The target is a DUF2203 family protein from Pseudomonadota. Its binding site is made mostly of loops, with aromatic side chains contributed by nearby strands and a helix.

Target sequence: MNHAHPYWPKLEAALSDTSGIIVPQGEDEGAYFERLRSSIREHATGAEMVSATVAAPGFAHRELGSRISGWLLARSEGYWLVYEPDEDLYYCFWGADADSLGAHGVCGNPLYCWWD

Starting design, an 84-residue minibinder: GYKLIENYTLDKEKGTTGDFEFDPEKNEYKLTVYSKNGKILLILYAPNPPEKLALQIFVQVYHDYKEKGLLNGEEVDVEDVVLQ

Computed backbone of the complex, before any changes:
Amino acid sequence: MNHAHPYWPKLEAALSDTSGIIVPQGEDEGAYFERLRSSIREHATGAEMVSATVAAPGFAHRELGSRISGWLLARSEGYWLVYEPDEDLYYCFWGADADSLGAHGVCGNPLYCWWD
Amino acid sequence: GYKLIENYTLDKEKGTTGDFEFDPEKNEYKLTVYSKNGKILLILYAPNPPEKLALQIFVQVYHDYKEKGLLNGEEVDVEDVVLQ
């Protein structure tokens, strides 16, 4: 468990939220959700503040070209799971490195923002 | 032509599904959203994003349209969408 990350306990509680999660046809839902949870835990990071530029289609609560900052929780390839405490929202940021991240309209609970 | 990548359940209670497709000639992703009765509720297009990002964007736009009552069979390019 990532006990050093200040928001990891918050994330672990939020991993029980399966609302709105899109499941491939024919998948066992419970097994799919557990696979997503395991993937997030396997890709856990240390605490790091990261920022992304909002790109189309954007978010209702943010203007295009604006910046979102939050705490990195997990990272796999070009996908960055980020938590914004002030909004109590998780995001999927996209990019190769921290200096060039985009935020393209994916936000919600952490399972919604992750990919296996 | 478009080739199926995966079919998703988008709303289990209503039986709403989505076909996620890619056309290699157009280099374009497509999500077609269906009611349980096969009626098209929304068609989304995304030229040139990475596959996983395209799907995540499609899902977000679908939820926005569903919440706003806009599942009326429209065809929408996600580059033209600005979530409000």

The binder's first strand runs along target residues Ile22 to Gln25, its first helix lies against target Tyr79, His104, Tyr112 and Trp115, and its tail meets the target loop around Pro57. Every structure and effect described here is predicted, with no measured binding data involved.

What does Leu10Met do in the binder's first strand? It is computed to be strongly favorable and becomes the running best. Both side chains rest on target Ile22, while binder His63 gains a hydrogen bond to the backbone of target Gly20. Flexible, unbranched methionine may let this edge of the interface settle more closely.

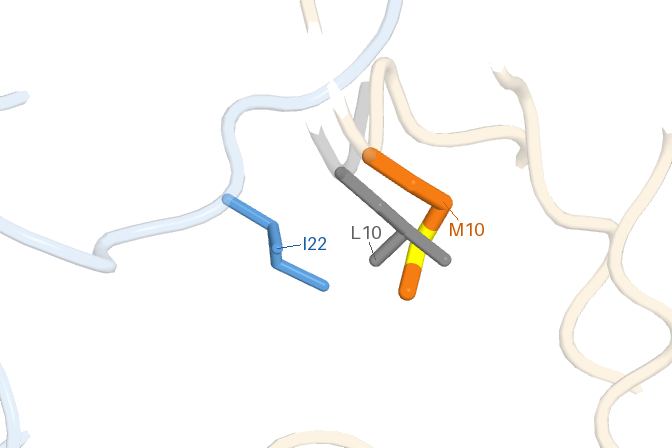
Leu10Met beside target Ile22, with the old side chain in gray, the new one in orange and the target in blue. These views use one predicted model apiece and draw its polar contacts as dashes; the discussion ignores those that don't recur across predictions.

How does Tyr8His fare on the same strand? The computed effect is strongly unfavorable, so tyrosine stays. Tyrosine covers target Ile22, Val23 and Pro24, whereas histidine misses Val23. Binder Gln56 also loses a hydrogen bond to the target backbone, though Gln60 gains one. The smaller, more polar ring probably covers this nonpolar stretch less well.

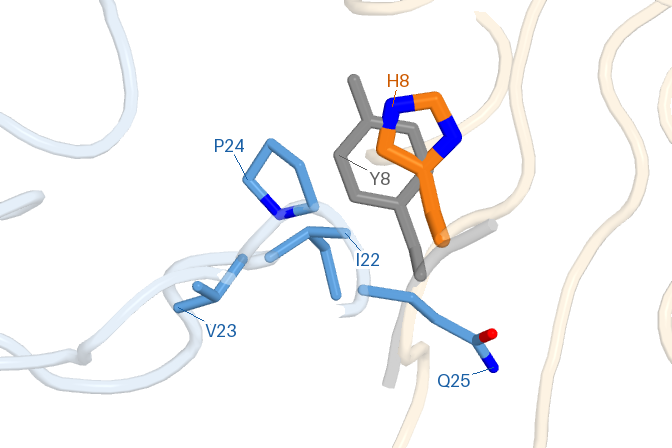
Tyr8His with target Ile22, Val23, Pro24 and Gln25.

What follows from Pro49Lys, in a binder loop? This substitution is computed to be favorable and joins Met10 in the running best. Neither residue keeps a steady contact with the target, so the contacts do not explain the gain.

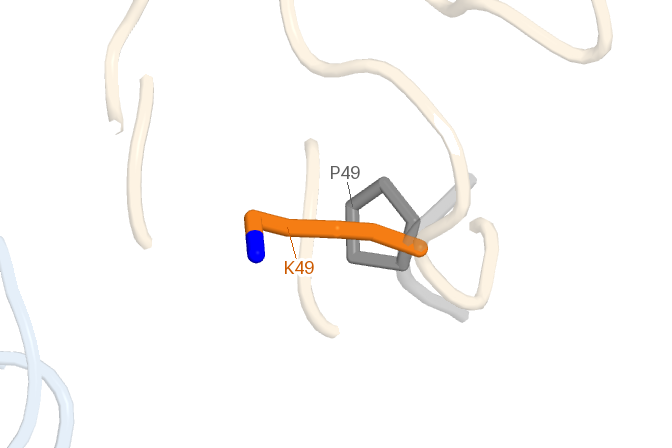
Pro49Lys, with no target residue near enough to draw.

What about Gln56Met, in the binder's first helix? It is computed to be neutral and is not kept. Methionine still touches target Cys92 and Val106 and adds Tyr79, but gives up glutamine's hydrogen bond to the backbone of target Cys113. The added packing, and a new hydrogen bond from binder Lys52 to target Asp116, may offset that loss.

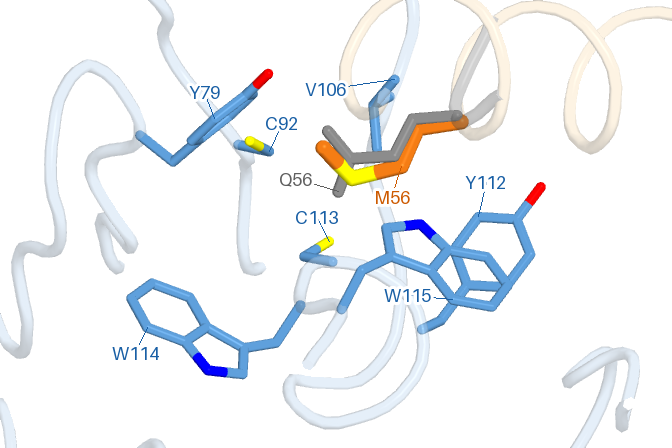
Gln56Met among target Tyr79, Cys92, Val106 and Cys113.

How does the binder's tail respond to Val81Glu? The prediction is essentially unchanged, and valine remains. Either side chain leans on target Pro57, perhaps because glutamate can offer its carbon stem while leaving its charge in water.

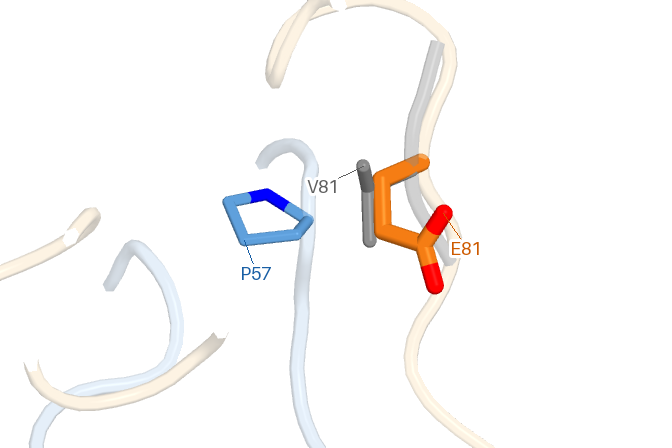
Val81Glu next to target Pro57.

What happens with Lys52Gln, early in the binder's helix? This variant is computed to be neutral and is set aside. The salt bridge to target Glu77 disappears, while the backbone hydrogen bond to target Tyr79 and the packing against Tyr79 and Trp115 persist. The charge pair seems to contribute little.

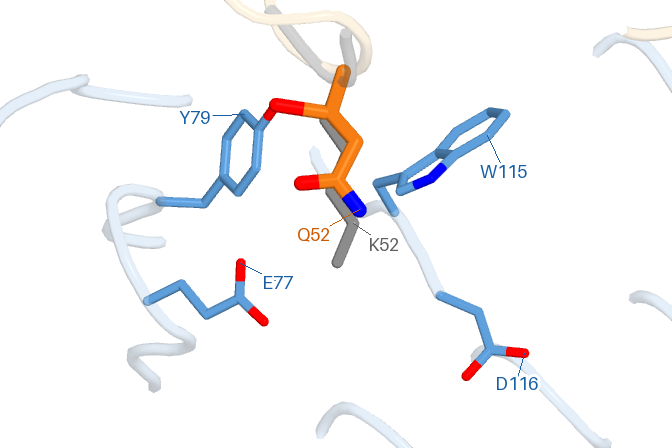
Lys52Gln with target Glu77, Tyr79 and Trp115.

Farther along the helix, what does Val61Trp bring? It is computed to be unfavorable, leaving the running best as it was. Both residues touch target Pro57, but binder Gln56 loses its contact with target Cys92 and its hydrogen bond to Cys113, and binder Gln60 leaves target Gly105. The bulky indole may shift the helix off its seat.

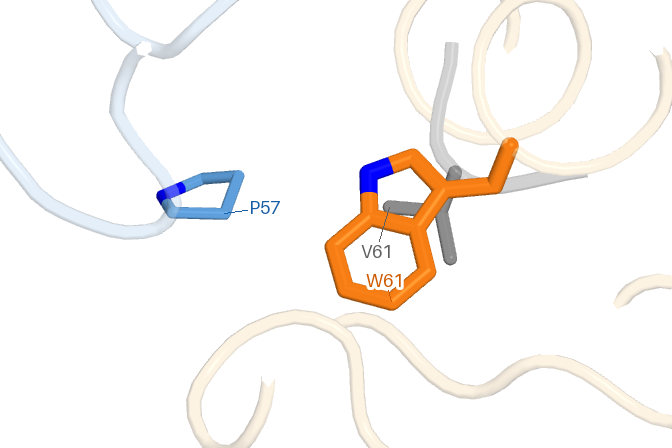
Val61Trp beside target Pro57.

Back on the binder's strand, how does Met10Tyr compare? The computed result is unfavorable, and methionine is retained. Tyrosine still meets target Ile22, and binder Leu83 even gains contact with target Phe59. The contacts offer no clear cause, though a rigid ring may fit less comfortably than a flexible chain.

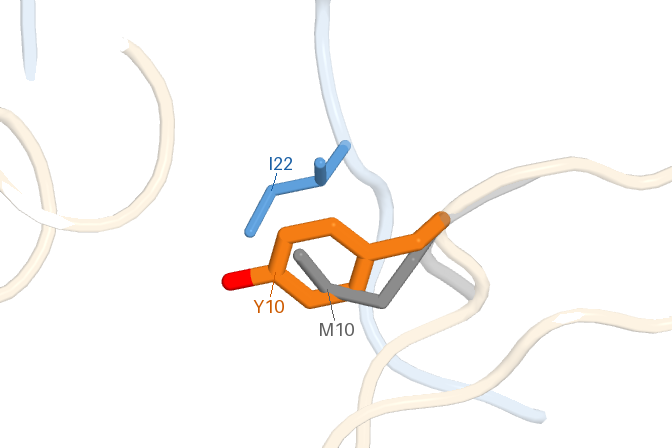
Met10Tyr beside target Ile22.

What is the effect of Phe58Met in the binder's helix? It is computed to be favorable and is carried forward with Met10 and Lys49. Neither side chain steadily touches the target, but binder Leu55 now reaches target Ile22. The benefit may be indirect, arising from repacking within the binder.

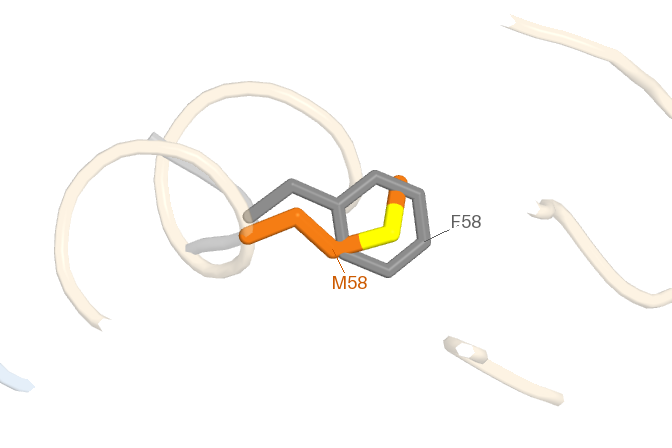
Phe58Met, with no target residue close enough to show.

How does Leu83His play out in the binder's tail? The variant is computed to be neutral, so leucine stays. Histidine hydrogen-bonds to the backbone of target Pro57 and Gly58 and reaches Phe59 and Ala60. However, the backbone-to-backbone bond with target Pro57 goes, as does the bond from binder Lys52 to target Tyr79. Gains and losses plausibly cancel.

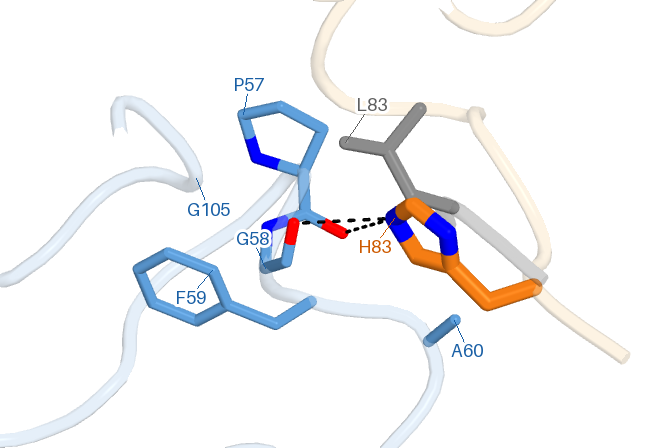
Leu83His along target Pro57, Gly58, Phe59 and Ala60.

What does Val59Phe do in the binder's helix? It makes little computed difference and is not adopted. Valine touches target Ile22 and Tyr112, but phenylalanine keeps only Ile22. Binder Tyr62 and His63 move onto Ile22 as Leu55 leaves it, which suggests that nonpolar contact is merely redistributed.

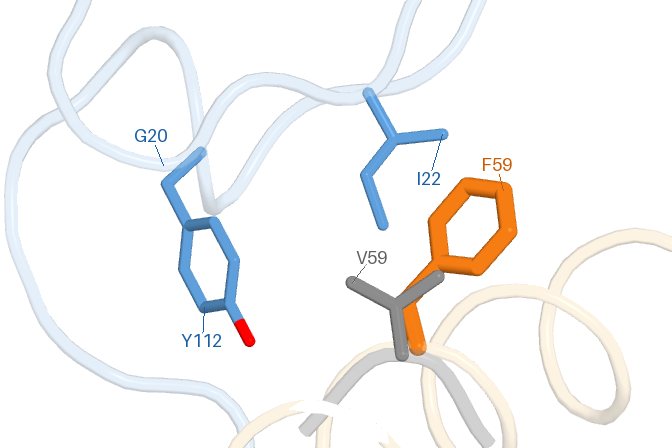
Val59Phe with target Gly20, Ile22 and Tyr112.

How does Lys52Arg compare with the running best? This helix substitution is computed to be neutral, and lysine remains. Arginine reproduces the backbone hydrogen bond to target Tyr79 and the packing against Tyr79 and Trp115. As with glutamine, the side chain's stem probably matters more than its tip.

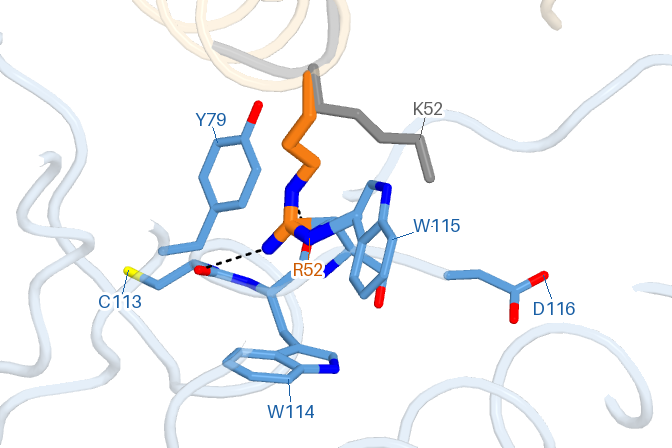
Lys52Arg near target Tyr79, Trp115 and Asp116.

What comes of Val59Glu in the same helix? It is computed to be unfavorable and is dropped. Glutamate still touches target Ile22 and Tyr112 and adds a hydrogen bond to the Ile22 backbone, while binder Leu55 loses hold of Ile22. Since valine and phenylalanine are both tolerated, the likely cost is a partly buried charge, which the new bond does not repay.

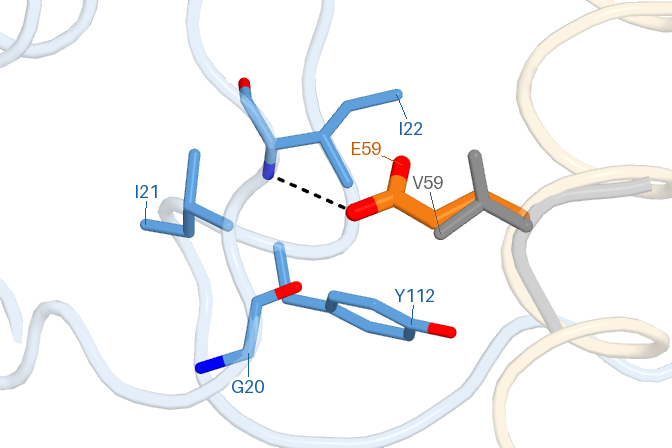
Val59Glu with target Gly20, Ile21, Ile22 and Tyr112.

In the binder's tail, what does Leu83Thr change? The computed effect is neutral, and the running best stands. Threonine preserves the backbone-to-backbone hydrogen bond with target Pro57, while its packing moves from target Pro57 and Gly58 to Phe59. Leucine's nonpolar bulk appears dispensable.

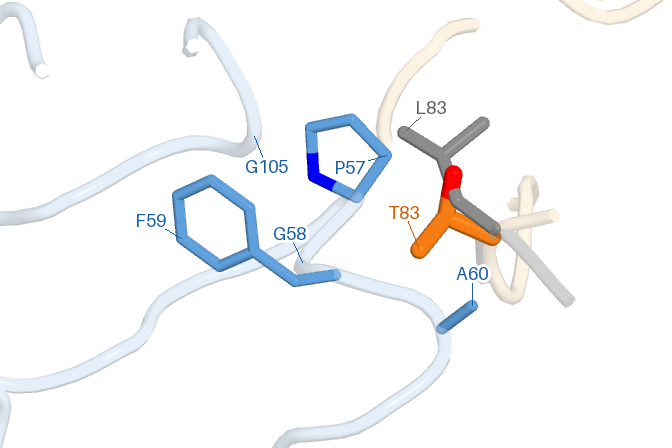
Leu83Thr beside target Pro57, Gly58 and Phe59.

And Leu83Asn at that position? It is also computed to be neutral and is not retained. Asparagine keeps the backbone bond to target Pro57, hydrogen-bonds to the Gly58 backbone and touches Phe59, while binder Lys52 loses its backbone bond to target Tyr79. This target loop seems to accept polar and nonpolar partners about equally.

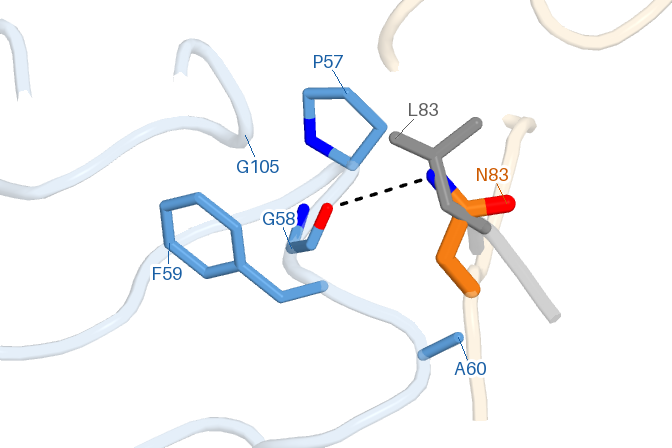
Leu83Asn with target Pro57, Gly58 and Phe59.

What does Tyr2Phe do in the binder's N-terminal loop? The prediction hardly moves, so tyrosine is kept. Neither ring has a lasting contact with the target, so removing the hydroxyl presumably costs the interface nothing.

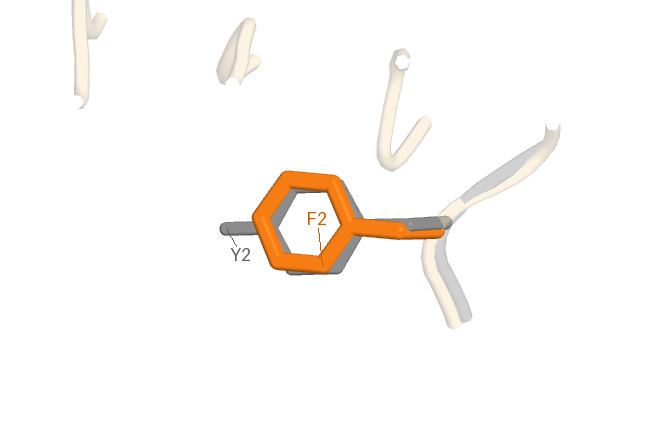
Tyr2Phe, with no target residue within drawing range.

How does the binder's first strand take Glu6Lys? The charge reversal is computed to be neutral, and glutamate stays. Both residues lie against target Pro24, a contact that probably depends on their methylene groups and not on their charge.

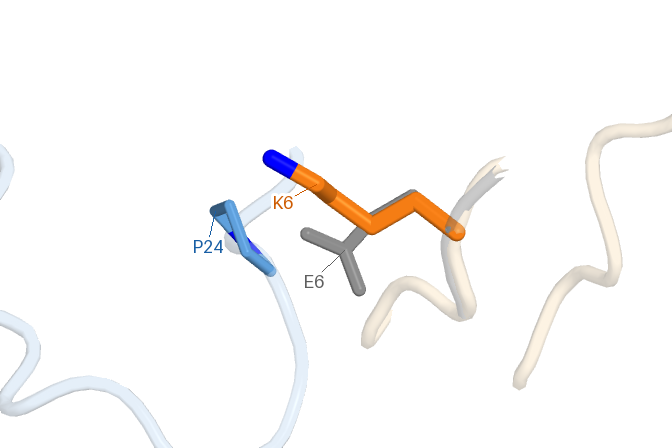
Glu6Lys next to target Pro24.

The best design overall carries Leu10Met, Pro49Lys and Phe58Met, and is computed to be far more favorable than the start, with a confidently predicted interface.

Final sequence: GYKLIENYTMDKEKGTTGDFEFDPEKNEYKLTVYSKNGKILLILYAPNKPEKLALQIMVQVYHDYKEKGLLNGEEVDVEDVVLQ

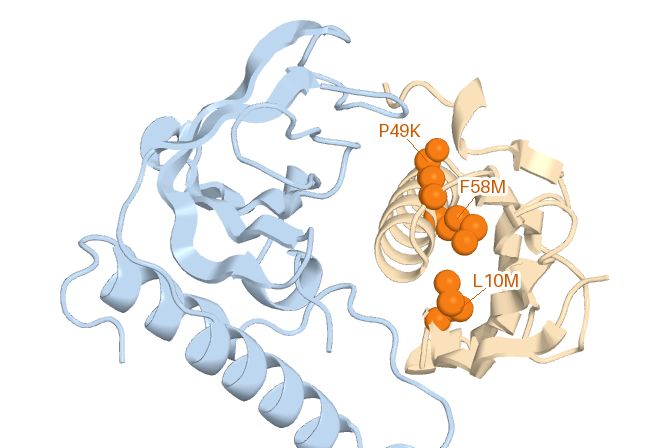
The whole final complex, with the target in pale blue, the binder in pale orange and the side chains of Met10, Lys49 and Met58 as orange spheres.

Against this target, the predictions favor a binder strand that pairs its backbone, at Asn7 and Thr9, with target Gln25 and Val23. On that strand they prefer tyrosine to histidine at position 8, covering target Ile22 to Pro24, and flexible methionine to leucine or tyrosine at position 10.

In the binder's helix, they favor a nonpolar residue at 59, facing target Ile22 and Tyr112, and a compact one at 61, facing Pro57. Binder Leu53 and Ile57 supply nonpolar packing around target His104, while binder Gln60 and His63 hydrogen-bond to target Tyr112 and Gly20, although no variant tests these binder positions. Away from direct contact, binder Lys49 and Met58 are preferred.

Binder positions 6, 52, 56, 81 and 83 tolerate the alternatives tried, and a new hydrogen bond does not by itself improve predicted binding. The predictions argue against a smaller polar ring at 8, an aromatic ring at 10, a negative charge at 59 and a bulky side chain at 61.